A nanobody against a DUF3892 domain, substitution by substitution

The target was a DUF3892 domain-containing protein from Actinomycetes, and its sequence may represent just one domain of that protein.

Target sequence: MAVQITHVRFSGFQKTHEAISTFRWKNDGDGDTGDSSKAEMVDYLDNRGGRAFVSSGANRVEVGTVHPSGGTPYLRTYADKVWTNNLLSLPTF

The site centred on a strand running through the target's T65, V66 and H67. Around it lay charged residues, including D46, E62 and R76, and a loop carrying Y78, K81, V82 and W83. The binder was a 124-residue nanobody, numbered sequentially along its chain rather than by an antibody scheme.

Starting binder: DVQLVESGGGLVQPGGSLRLSCAYSGSTLRLDELDWYRQAPGKERELVAGIIAGESPAADSTNYADSVKGRFTISRDSAKNTVYLQMNSLKPEDTAVYYCNAFFVDIRRLYEYWGQGTQVTVSS

At the start, binder residues L110 and E112, in CDR3, made backbone hydrogen bonds along the target's T65 to S69 stretch. The binder's E33, R108 and R109 formed salt bridges with the target's R76, E62 and D46, respectively. All structures and binding outcomes here were computed, and none was measured. Each variant was compared with the parent sequence, meaning the best binder up to that point.

The variant with V to M at position 105, in CDR3, was predicted to grip the target far less tightly. The valine had made no steady contact, yet with methionine the binder had no reliable placement on the target. The contacts did not explain this, and the parent sequence stayed.

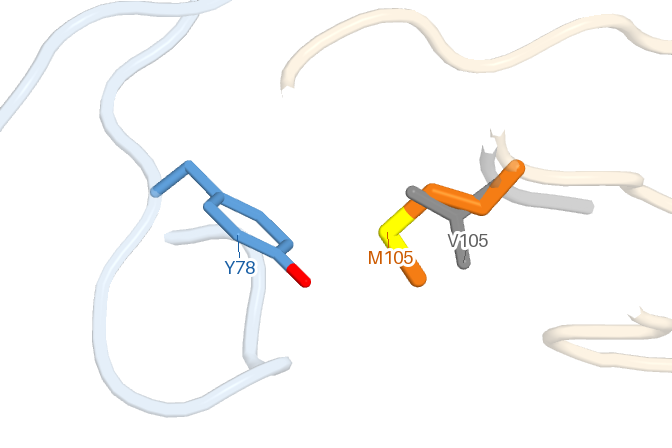
V to M at binder position 105 near the target's Y78, with the old side chain gray, the new one orange and target residues blue. In every panel, a dashed line is a polar contact in that particular model; only those that persist from model to model count as bonds in the text.

Combining F to L at position 103 with L to M at position 110, both in CDR3, gave a large predicted loss in affinity. F103 had packed against the target's V66, while L110 had lain against the target's V66 and Y78. No dependable complex emerged. Altering two neighbours of V66 at once may have unsettled the loop, but their effects could not be separated.

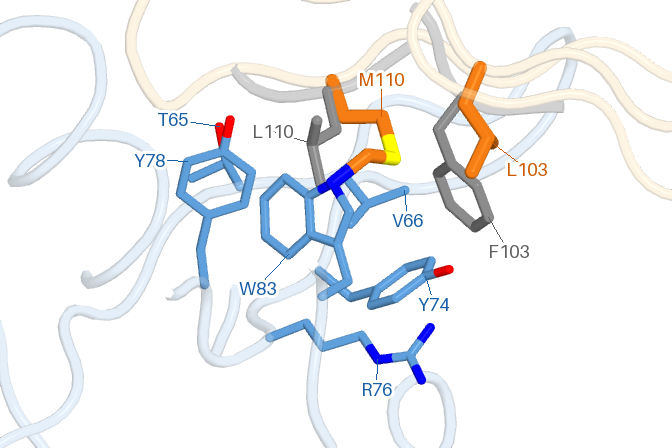
F to L at position 103 and L to M at position 110, with target residues including V66 and Y78.

With D to Y at position 32, in CDR1, and L to M at position 110, binding was expected to stay about the same. D32 had only grazed the target's Y78, whereas Y32 packed on the target's W83 and hydrogen-bonded to its backbone. M110 kept the backbone bonds and lay against the target's V66 and W83. However, the binder shifted, losing packing from its I52, F103 and Y113. Gains and losses may have cancelled, and neither substitution was kept.

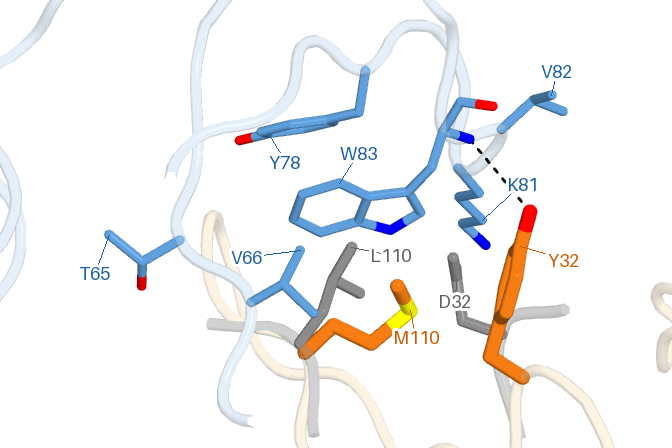
D to Y at position 32 and L to M at position 110, with target residues including V66, Y78 and W83.

For F to D at position 103, the prediction was weaker binding than the parent sequence. The ring that had covered the target's V66 gave way to a short, charged side chain, and the binder's placement became uncertain. A carboxylate is costly to bury against a hydrocarbon surface, which may explain the loss.

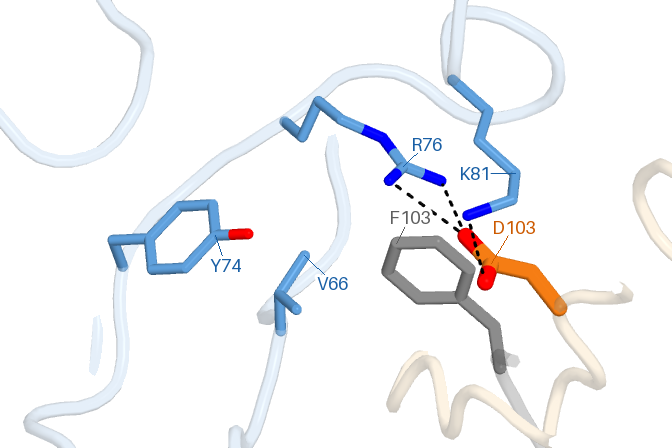
F to D at position 103, with the target's V66, Y74, R76 and K81.

The variant carrying D to S at position 32 and R to Q at position 109, in CDR3, was modelled as holding the target much more loosely. It had no convincing bound arrangement. D32 had contributed little contact, but R109 had formed a salt bridge with the target's D46, which neutral glutamine cannot make. That was a plausible cause, though untested alone.

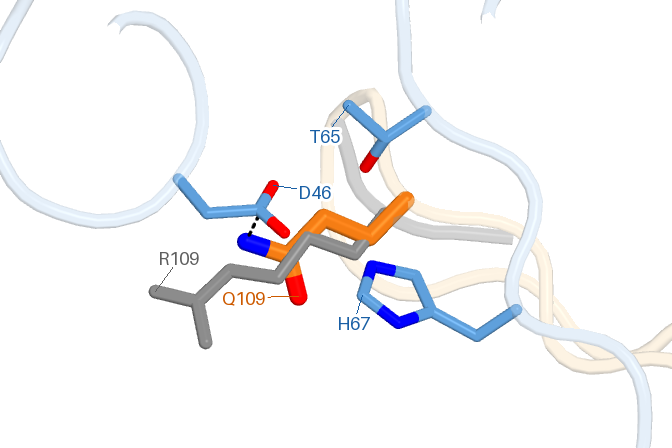
R to Q at position 109, with the target's D46, T65 and H67.

F to Q at position 103 together with R to H at position 108, in CDR3, probably cost a great deal of affinity, according to the prediction. No trustworthy complex was found. Glutamine put a polar group where F103 had met the target's V66, and histidine, short and mostly uncharged, was a poor replacement for R108 in its salt bridge with the target's E62. Either could have been responsible.

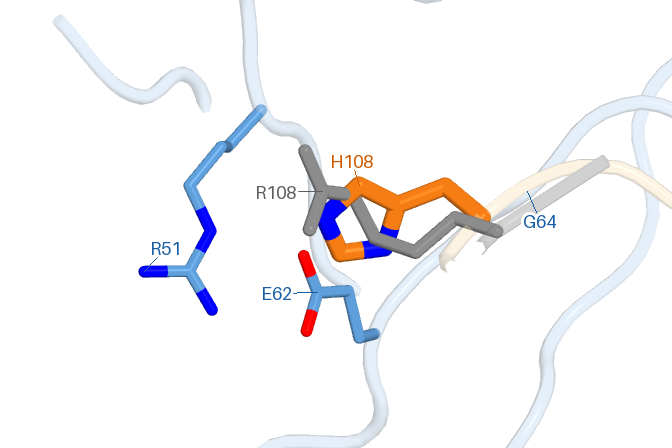
R to H at position 108, with the target's R51, E62 and G64.

When G to T at position 54, in CDR2, was paired with L to R at position 110, binding was expected to weaken. The binder again lacked a well-defined placement. G54 had made no lasting contact, although glycine can matter for loop shape. Arginine brought a charge to where L110 had packed on the target's V66 and Y78, probably a poor match. The starting binder remained the parent sequence.

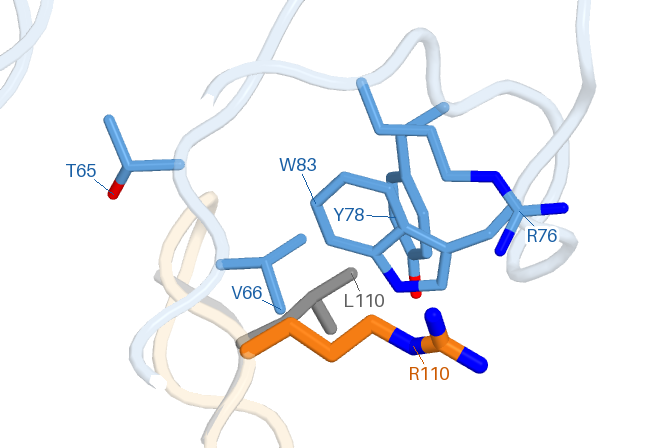
L to R at position 110, with target residues including V66, R76 and Y78.

For I to G at position 107, in CDR3, with L to M at position 110, the prediction was improved binding. I107 had made no steady contact, and G107 only brushed the target's Y78. M110 preserved the backbone bonds to the target's T65 and H67 and extended its packing from V66 and Y78 to G64 and R76. The binder's framework residue L47 also reached the target's V82. Flexible methionine may have fitted this surface better, with glycine letting the loop adjust, but neither was tested alone. This variant became the parent sequence.

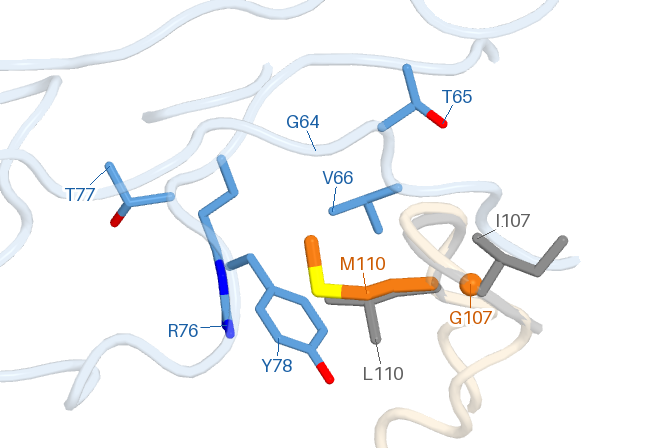
I to G at position 107 and L to M at position 110, with target residues including G64, V66, R76 and Y78.

The variant with E to W at position 33, in CDR1, and F to E at position 103 was predicted to grip far less tightly. E33 had formed a salt bridge with the target's R76, and F103 now packed on both V66 and R76 of the target. The substitutions removed that bridge and put a charge in a hydrophobic position, and no reliable complex remained. Both plausibly hurt.

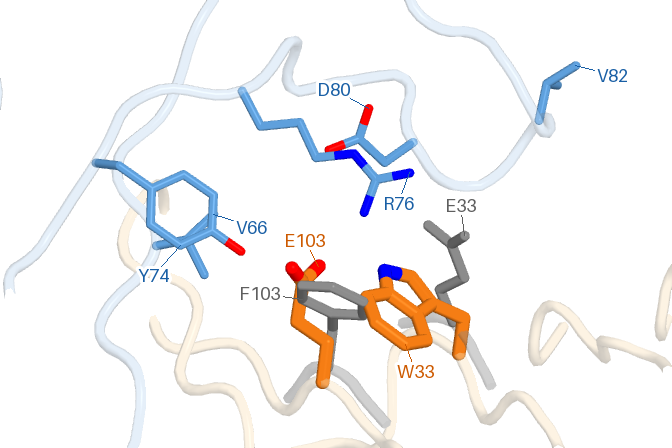
E to W at position 33 and F to E at position 103, with target residues including V66 and R76.

F to L at position 103 combined with V to M at position 105 gave a large predicted gain in affinity. L103 made only glancing contact with the target's V66 and R76, while M105 packed on the target's Y78, which valine had scarcely reached. The binder's S61, R109 and M110 gained packing on the target's K81, H67 and T65, respectively, although binder residues L47 and R108 gave up some contacts. Perhaps the smaller leucine made room for methionine. Both substitutions had appeared in earlier losing variants, so their value evidently depended on the surrounding sequence. The pair joined the parent sequence.

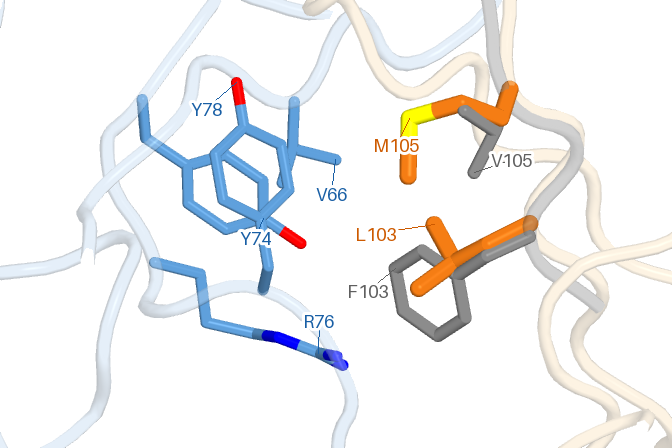
F to L at position 103 and V to M at position 105, with the target's V66, Y74, R76 and Y78.

With G to R at position 50, in CDR2, binding was expected to weaken sharply. The glycine had sat just within reach of the target's W83, whereas arginine placed its positive charge near the target's R76. The binder's R108 exchanged some contacts, and its M110 lost packing on the target's G64 and T65. Repulsion and added bulk were likely causes, and the substitution was dropped.

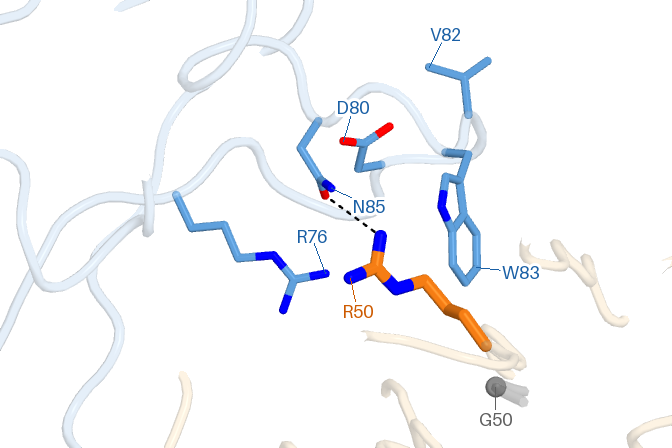
G to R at binder position 50, with target residues including R76 and W83.

For D to F at position 35, in CDR1, with E to D at position 112, the prediction was weaker binding. F35 packed on the target's W83, which aspartate had hardly touched. D112 kept its backbone bonds and its packing on the target's P68, but lost E112's packing on the target's V66 and Y74 and the hydrogen bond to Y74. The shorter reach may have outweighed the new aromatic contact, though F35 could also have been at fault.

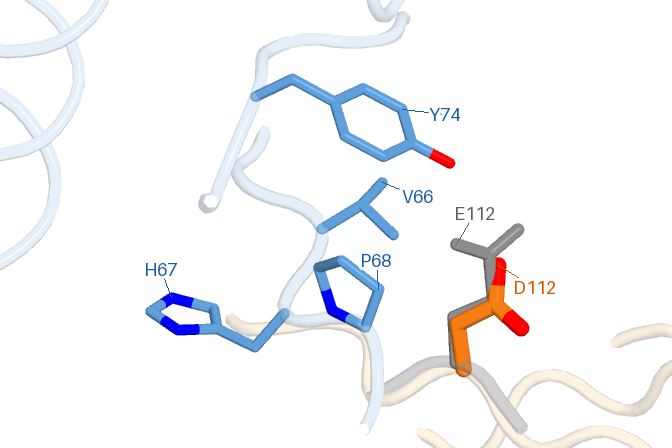
E to D at position 112, with the target's V66, H67, P68 and Y74.

The variant with Y to N at position 113, in CDR3, was predicted to grip about as tightly as the parent sequence. Tyrosine's packing on the target's S69 dwindled to a light touch, and a hydrogen bond from the binder's E44 to the target's Q14 disappeared. Neither contact seemed essential, but the substitution offered no advantage and was not kept.

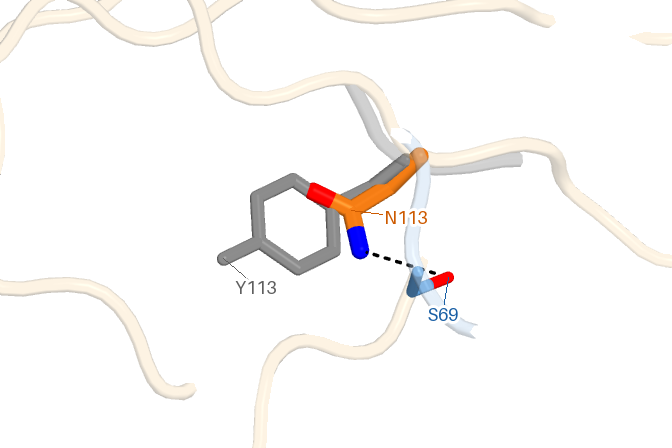
Y to N at position 113, with the target's S69.

I to M at position 52, in CDR2, together with R to K at position 108 gave a large predicted loss in affinity. M52 still packed on the target's A79 but no longer on its D80. K108 kept a backbone hydrogen bond to the target's Y78, but lost arginine's salt bridge with the target's E62 and its hydrogen bond to the backbone of the target's G50. Positive charge alone may not replace arginine's longer reach and forked tip, although position 52 could have shared the blame.

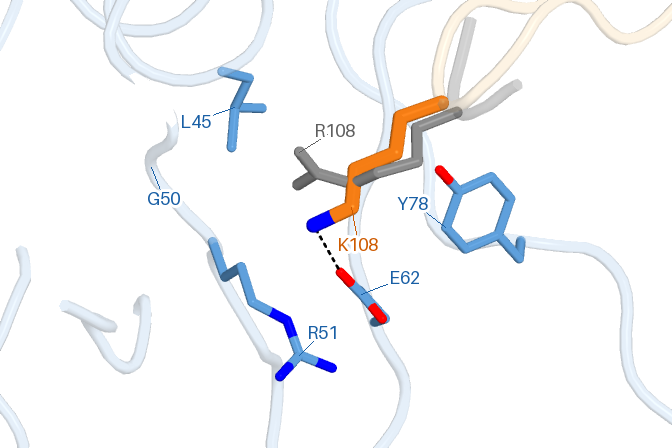
R to K at position 108, with target residues including G50, R51, E62 and Y78.

When D to Y at position 32 was applied alone, binding was expected to strengthen. Aspartate had only skimmed the target's A79, while tyrosine packed on it and hydrogen-bonded to its backbone. The binder's framework residue N63 also gained a hydrogen bond to the backbone of the target's K81 and packing on its V82. Tyrosine offers both a flat surface and a hydroxyl, which probably suited this loop. It had met W83 instead in the earlier, neutral variant, so context again seemed to matter. Y32 entered the parent sequence.

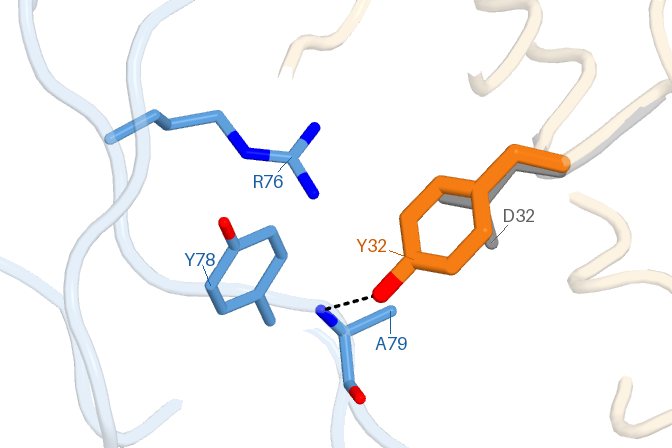
D to Y at position 32, with the target's R76, Y78 and A79.

For R to W at position 108, the prediction was much weaker binding. Tryptophan packed on the target's R51, E62 and Y78 and made a backbone bond with its T65, but the E62 salt bridge and the hydrogen bonds to the target's G50 and Y78 were gone. The binder's N63 and M110 lost contacts too. Arginine's polar interactions appeared to be worth more than the added packing, despite the nearby like charge of the target's R51.

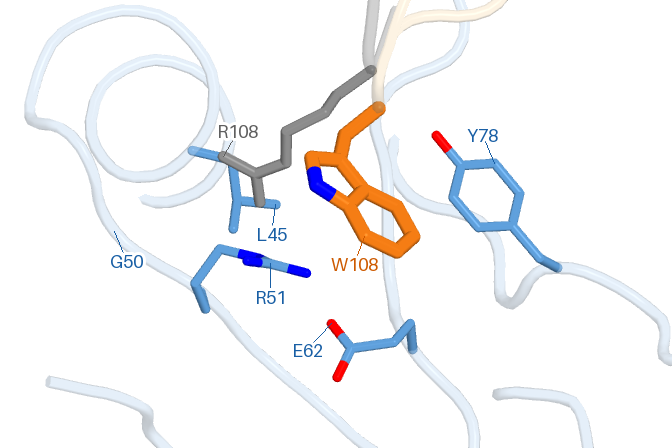
R to W at position 108, with target residues including G50, R51, E62 and Y78.

The best design therefore carried Y32, L103, M105, G107 and M110. It was predicted to bind far better than the starting nanobody, with a confidently modelled interface.

Final binder: DVQLVESGGGLVQPGGSLRLSCAYSGSTLRLYELDWYRQAPGKERELVAGIIAGESPAADSTNYADSVKGRFTISRDSAKNTVYLQMNSLKPEDTAVYYCNALFMDGRRMYEYWGQGTQVTVSS

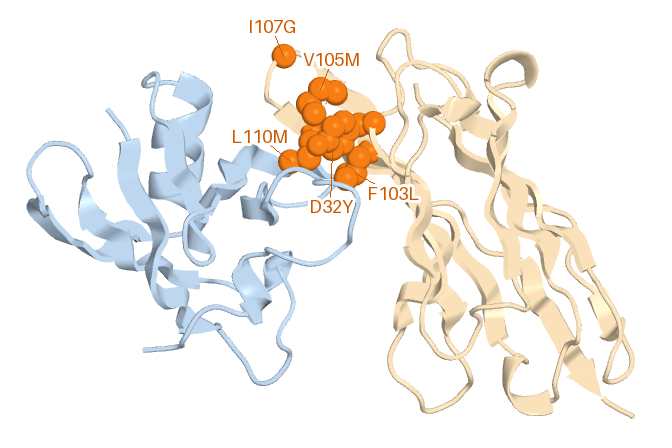
The whole final complex, with the target pale blue, the binder pale orange and the side chains that differ from the start as orange spheres.

For this target, the predictions favored a CDR3 whose positions 110 and 112 made backbone bonds along the target's T65 to S69 stretch, with flexible hydrophobic side chains covering its V66 and Y78. Methionines at binder positions 105 and 110 served well alongside L103 and G107, though these gains came only in combination. The favored binder also kept R108 for the target's E62, R109 for D46, E33 for R76 and E112 for Y74, with R108 the best supported. Its Y32, aided by framework residues L47, S61 and N63, held the target's A79 to W83 loop, while position 113 appeared more tolerant. The predictions argued against charged or polar side chains at binder position 103, arginine at 50 or 110, and trading a well-placed salt bridge for bulk.